# Shaping a minibinder against a bacterial zinc transporter

A protein surface that mixes exposed backbone, nonpolar side chains and charges poses several problems at once. A binder must replace the hydrogen bonds it strips from water, cover the nonpolar parts without crowding them, and find tolerable neighbors for the charges. The target here was such a surface on a zinc transporter from the Klebsiella/Raoultella group, and the sequence used may represent only one domain.

Target sequence: MSQDVTLKMLKPDFDMEVSGLVYGYLFREGNAPRQISSNEVCAEYHELVGENDFVWLHLNLNHATAEKWLMAHFPVDDFFFEEIRDGSHTTRIERQGDSLFAVLNDVLFNPKETTSETSTLWLYCSQKLVVTARYKPLRFIEWMLPRLAALKVNSSTELLAFFAGRAGGGAGAGGPAGQPPR

Starting binder, 67 residues: VSETEKTLTIRFKKPGGRNGLVSIVPVGDDDRLYADDDEEIVSQSAERIDDPDSITITFRFRVRRRR

Predicted starting complex, target first:
Amino acid sequence: MSQDVTLKMLKPDFDMEVSGLVYGYLFREGNAPRQISSNEVCAEYHELVGENDFVWLHLNLNHATAEKWLMAHFPVDDFFFEEIRDGSHTTRIERQGDSLFAVLNDVLFNPKETTSETSTLWLYCSQKLVVTARYKPLRFIEWMLPRLAALKVNSSTELLAFFAGRAGGGAGAGGPAGQPPR
Amino acid sequence: VSETEKTLTIRFKKPGGRNGLVSIVPVGDDDRLYADDDEEIVSQSAERIDDPDSITITFRFRVRRRR
């Protein structure tokens, strides 16, 4: 068997092709957030025992498999998928039973700038699960990741409140950390 | 042209044990917060109040009429 055949078996990042998962994080009360892969996250989610413990999934919607992978492994309300497929970017927050759904845009509140491009985040929040999904990378996610432990998020609803307060460009209650420029 | 404010307040119960959240109790009229078709959102925010038996989040959109 040649090395070329062996190299063909060493495929690119398998997690992205199967799941569309960009980042996965496990939040256990009293512990730092731990990054986990698509191969680990389903087992970790089903083994959560703490009432405040949850998993955060950040998905790239440009991957055709992202929705299917999420549906196959996690109990996300069908409403979330219907809203993503509908494609409306209208900013909104809705309660669905014991879950929240949101479409959030980075609203640039800068009357002196000539360009106000926004990016859209689809969000689902339940007790044990937060899902954020996007087509275009969001700058505040990149700002947030290295600071995640310092945010001291203790429940899924705290992470929801952080996203809902940050996506509008920082008009809300200021956090101890500096806000992203969007 | 003036801005107006829309809000949605949601209360999350803390079940008997520690700070686990198992249910949502809406506060106010609606289950939804959105900008109408003729509105643009000028800013949005969320304010969180943490009490011994609940967490209350108030989401706010400041909106104005689109041209």

All complexes were modeled and all binding outcomes predicted from those models, with nothing measured.

In the starting complex, the binder's third strand paired with the target strand around I93. Nonpolar binder side chains lay against target I93, L100 and the helix running from T157 to A164, while salt bridges reached target E94, R95 and E158. Each mutant carried one swap and was compared with the reference, the best design up to that point.

## L8Y

Binder L8, in the first strand, rested against target I93. With tyrosine in its place, predicted affinity fell, and the starting design remained the reference.

Y8 still touched I93, but binder L33 lost its side-chain contact with that residue, and binder D31 no longer nestled against target R95. The larger, more rigid ring probably disturbed its neighbors at the strand pairing.

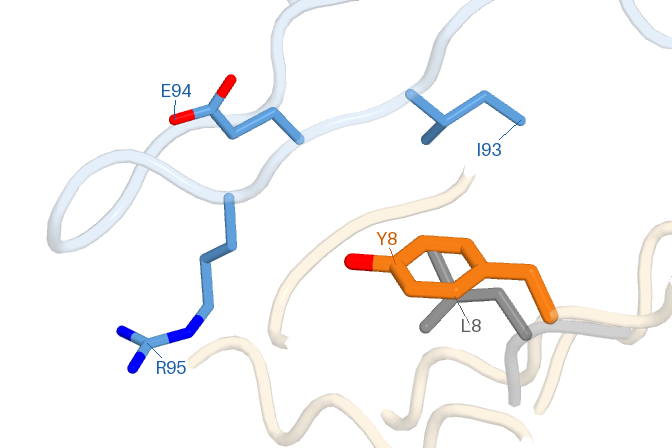
L8Y beside target I93, E94 and R95, with the old side chain in gray, the new one in orange and target residues in blue. Each close-up shows one of several predicted models, with close polar atoms joined by dashes; the discussion ignores those that don't recur across predictions.

## I10L

Binder I10, further along the first strand, contacted target L100. Changing it to leucine sent computed binding sharply up, and this mutant became the reference.

L10 itself only grazed target R95 and L100, and the gains appeared elsewhere. Binder F12 reached target L160, binder P15 met target E51, and the backbone of binder I24 formed a hydrogen bond to target R95. Binder L21 lost its backbone hydrogen bond to target Q127, and binder R32 its salt bridge to target E94. Leucine has the same volume as isoleucine but branches one carbon further out, so the new shape may have let the surrounding residues settle more favorably.

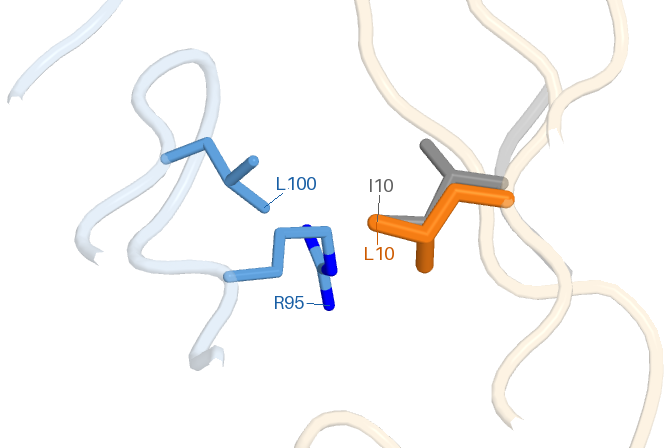
I10L with target R95 and L100.

## R48L

In the fourth strand, binder R48 lay against target E158 and formed a salt bridge with it. The leucine mutant ranked about level with the reference and was not kept.

L48 preserved the contact without the charge, and binder F59 picked up target L100. An exposed salt bridge competes with water, which may explain why removing this one cost so little.

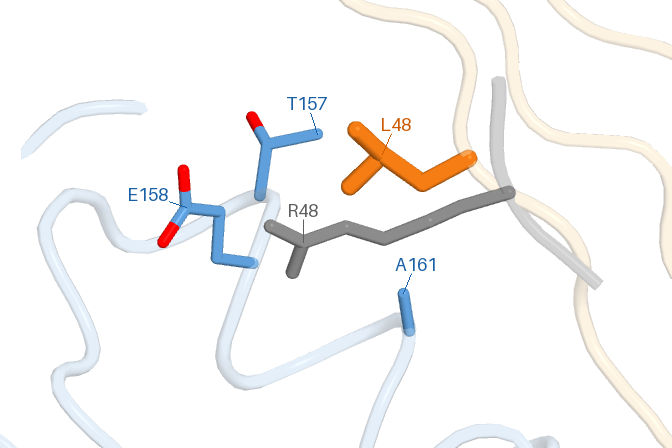
R48L with target T157, E158 and A161.

## D37N

Binder D37 sat in a loop, just brushing target T90. Swapping it for asparagine, its neutral counterpart, left predicted affinity essentially unchanged, so aspartate stayed.

N37 had no consistent partner on the target, and binder F59 lost touch with target L160. The charge at this peripheral position seemed to matter little.

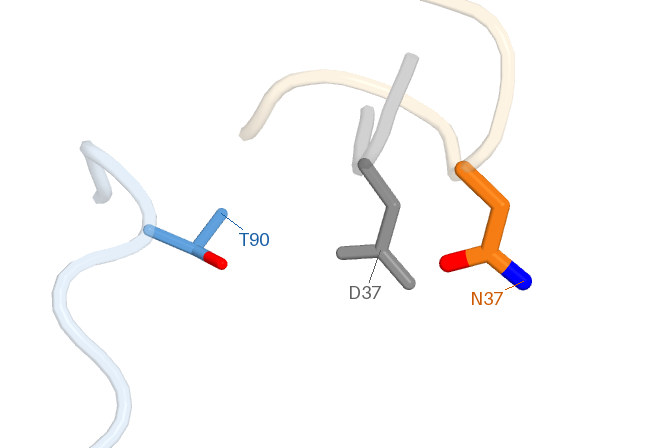
D37N near target T90.

## R32Y

Binder R32, in the third strand, leaned on target E94, although their salt bridge had disappeared with I10L. Tyrosine here was predicted to bind about equally well and was not adopted.

Y32 also lay against E94. With no ion pair left to lose, an aromatic ring could apparently cover the glutamate as well as the long arginine side chain had.

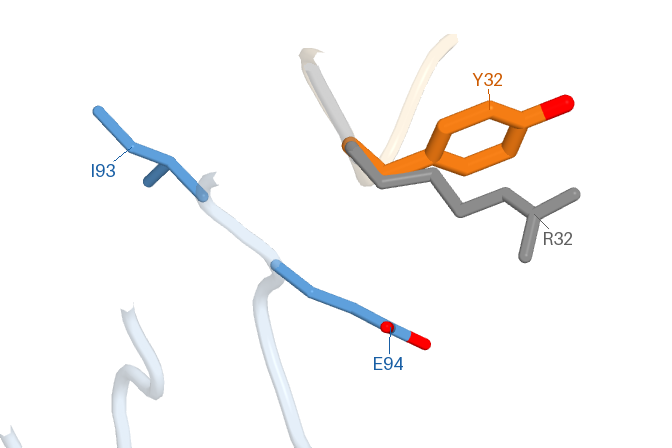
R32Y with target I93 and E94.

## P15L

The binder's loop residue P15 contacted target E51. Computed binding held steady when it became leucine, and the reference stood.

L15 made only a glancing contact with E51. Neither the closer contact nor proline's restraint on the backbone appeared essential in this loop.

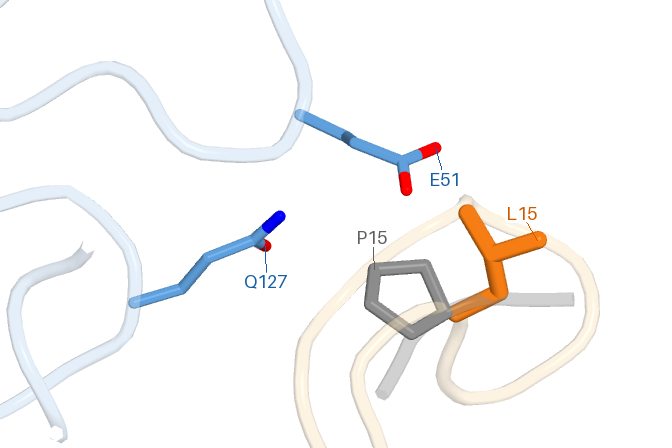
P15L with target E51 and Q127.

## F61M

Binder F61, in the fifth strand, spanned target T91, R92, I93 and L104. By the model, the methionine mutant was about as likely to bind, so phenylalanine was retained.

M61 kept only the contact with T91. Binder A35 lost its backbone hydrogen bond to that same residue, and target L160 exchanged binder F59 for binder I57 as a partner. Binder Q44 gained a hydrogen bond to the backbone of target N105. These gains may have offset the losses, a reminder that a side chain can touch a broad area and still be replaceable.

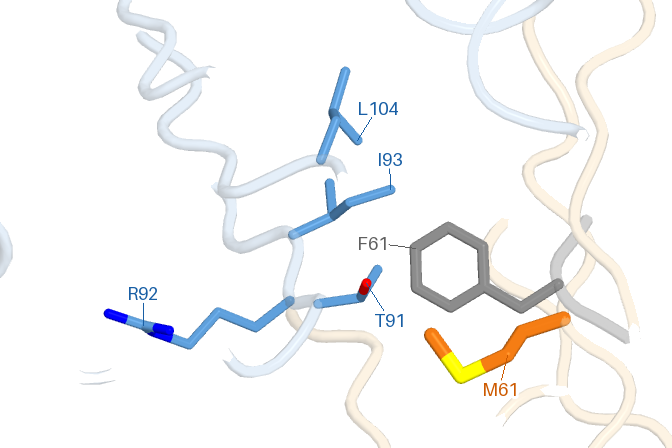
F61M with target T91, R92, I93 and L104.

## L21I

Binder L21, in a loop, lightly touched target Q127. Isoleucine made no appreciable difference to the ranking and was set aside.

I21 skimmed target D98 and Q127. Moving the branch point probably mattered little because neither isomer fitted closely against the target.

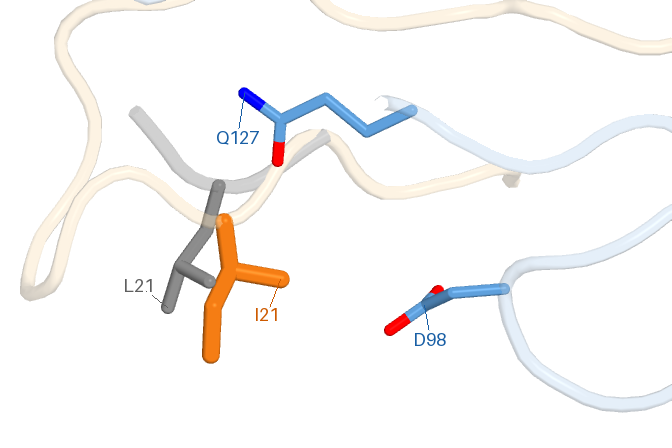
L21I with target D98 and Q127.

## P26Y

Binder P26, in the second strand, rested against target R95. The tyrosine mutant was predicted to bind far worse and was discarded.

Y26 found no lasting target contact, and the binder moved to a different position on the target. The backbone hydrogen bond from binder I24 to R95 vanished, as did the contacts of binder P15 with target E51 and binder V22 with target Q127. Binder R32 regained its salt bridge to target E94, which did not compensate. Proline likely supplied a compact surface and a fixed backbone turn that the bulky tyrosine could not reproduce.

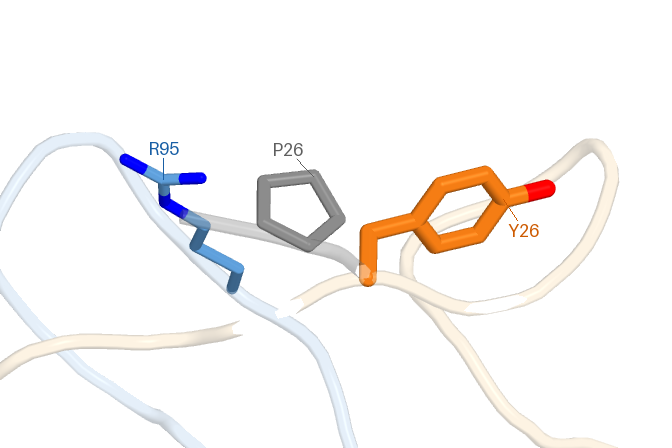
P26Y beside target R95.

## I55T

In the fifth strand, binder I55 contacted target T157. Predicted affinity neither rose nor fell appreciably with threonine, and isoleucine remained.

T55 only just reached T157. Threonine is smaller and more polar but keeps the beta branching that suits strands, which may have been enough here.

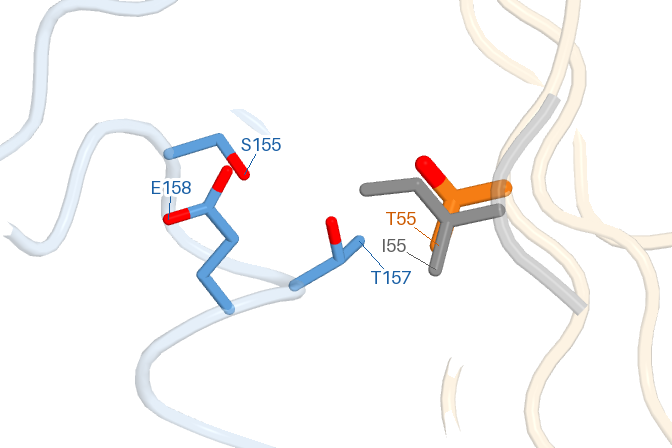
I55T with target S155, T157 and E158.

## L33I

Binder L33, in the third strand, engaged target I93 through both backbone hydrogen bonding and side-chain contact. With isoleucine, predicted affinity rose, and the reference now carried I10L/L33I.

I33 kept both interactions, while binder F59 lost its contact with target L160, so the contacts did not explain the gain. One possibility is that beta-branched isoleucine steadied the extended backbone needed for pairing. The opposite swap had helped at binder position 10, so the better isomer depended on the setting.

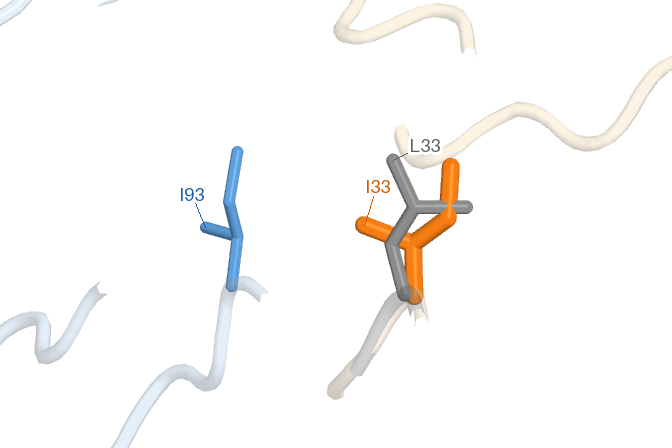
L33I against target I93.

## S23D

Binder S23, in the second strand, sat at the edge of contact with target D98. Computed binding went down with aspartate, and serine was kept.

D23 placed a negative charge close to that of D98, and neighboring binder I24 lost its backbone hydrogen bond to the same residue. Repulsion between the carboxylates probably loosened this stretch of the interface.

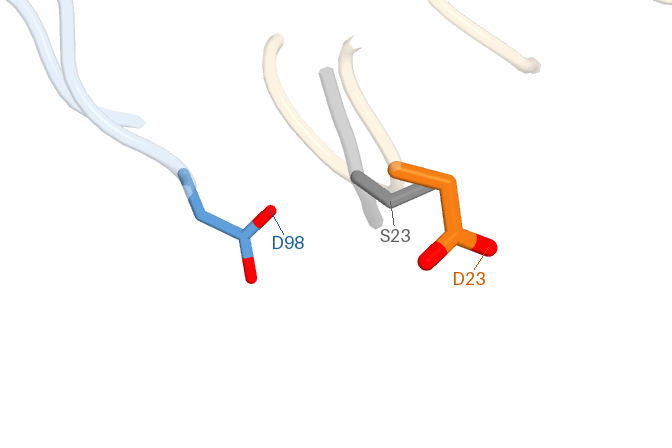
S23D beside target D98.

## D31E

Binder D31, in the loop before the third strand, lay against target R95, forming a salt bridge and a backbone-to-backbone hydrogen bond. The glutamate mutant ranked alongside the reference without displacing it.

E31 preserved all these interactions. The flexible arginine could presumably accommodate an acid one methylene longer. Since both residues were acidic, the swap did not test whether the charge was needed.

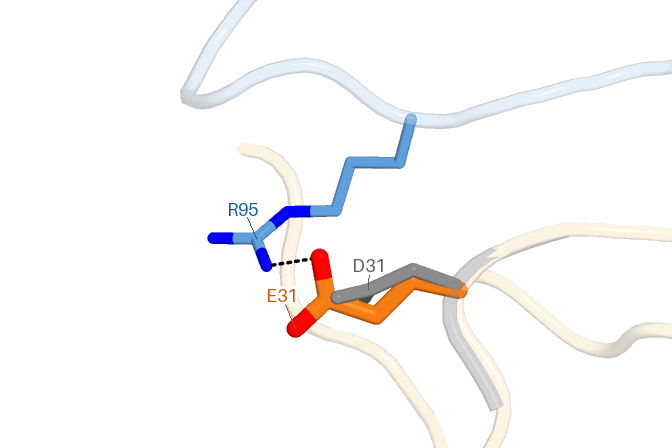
D31E with target R95.

## V22F

The binder's loop residue V22 made faint contact with target D98. Phenylalanine made the design more likely to bind, by the model, and the reference became I10L/V22F/L33I.

F22 settled against target Q127, with no other contact changes noted. The ring probably covered more of the glutamine than valine could. Unlike binder positions 8 and 26, this loop seemed to have room for an aromatic group.

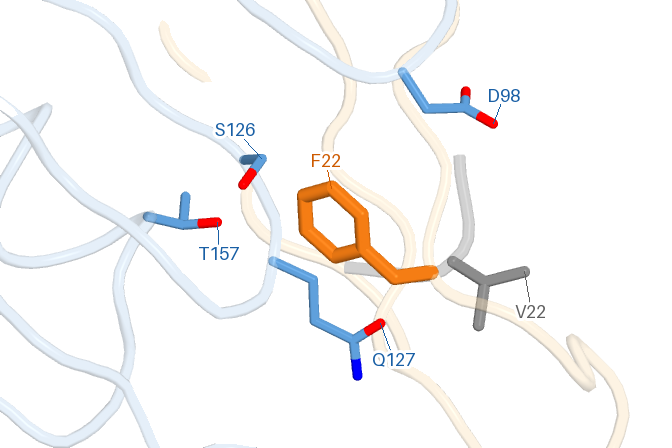
V22F with target D98, S126, Q127 and T157.

## A35V

Binder A35, just past the third strand, formed a backbone-to-backbone hydrogen bond with target T91. Valine left computed binding about where it had been and was not carried forward.

V35 kept the bond and added side-chain contact with T91. Binder D37 gained a hydrogen bond to target T90, and binder Q44 bonded to the backbone of target A167 and touched target G168. Binder F61, however, lost contact with target R92. The new contacts may have been too peripheral to add much.

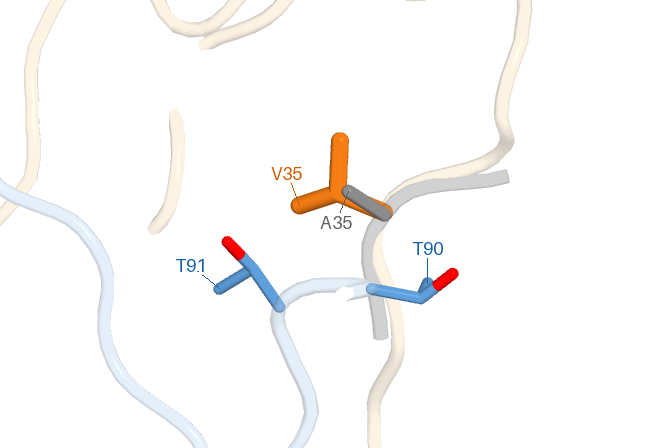
A35V with target T90 and T91.

## S23T

Binder S23, still only brushing target D98, was next swapped for threonine. The mutant was predicted to bind much as the reference did, so serine stayed.

T23 made fuller contact with D98. That a slightly larger neutral residue was tolerated supported the inference that aspartate's problem had been its charge.

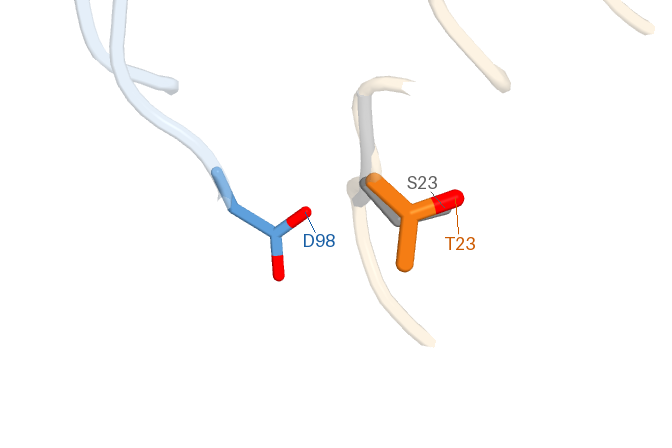
S23T beside target D98.

## G20N

Binder G20, in a loop, had no regular contact with the target. Asparagine brought no real change in predicted affinity, and the reference stood.

N20 likewise found no partner. Asparagine can adopt some of the backbone angles that glycine favors, so it may simply have preserved the loop.

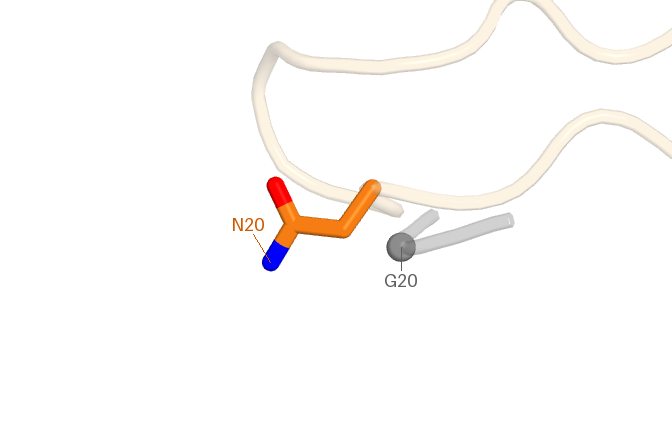
G20N, with no target residue close enough to be drawn.

## The resulting design

The best design overall was I10L/V22F/L33I. It ranked far higher than the starting binder, and its interface was predicted with confidence.

Final sequence: VSETEKTLTLRFKKPGGRNGLFSIVPVGDDDRIYADDDEEIVSQSAERIDDPDSITITFRFRVRRRR

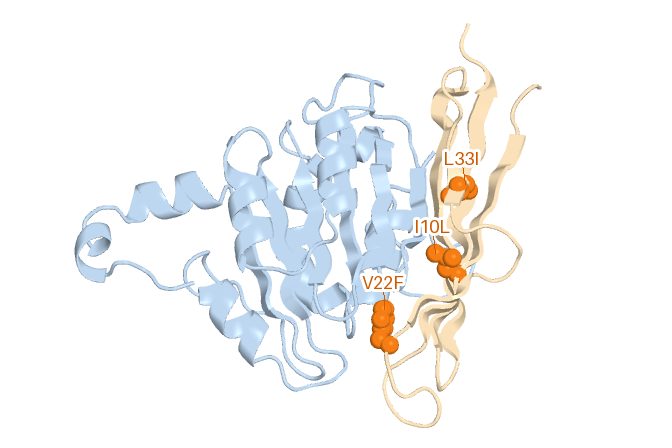
The whole final complex, with the target in pale blue, the binder in pale orange and the side chains that differ from the start as orange spheres.

## What this target wants from a binder

The predictions favored a binder paired along the target strand, with binder A35, I33 and D31 hydrogen bonding to the backbone of target T91, I93 and R95. Isoleucine was preferred over leucine at binder position 33, and either acid served at 31. Target R95 was also surrounded by binder L10, I24 and P26, with the I24 backbone bonding to both R95 and target D98. Leucine at binder position 10 gave the largest predicted gain, and compact proline suited 26.

Beside this pairing, binder F12, I57 and F59 formed a nonpolar face against the target helix, though none was varied. The models favored an aromatic ring at binder position 22, against target Q127, and accepted either phenylalanine or methionine at 61. Binder positions 15, 20, 21, 32, 35, 37, 48 and 55 each tolerated the alternative tried.

The predictions argued against tyrosine at binder position 8, beside target I93, and most strongly at 26, beside target R95. Next to target D98, they favored a small neutral side chain at binder position 23 over a negative charge.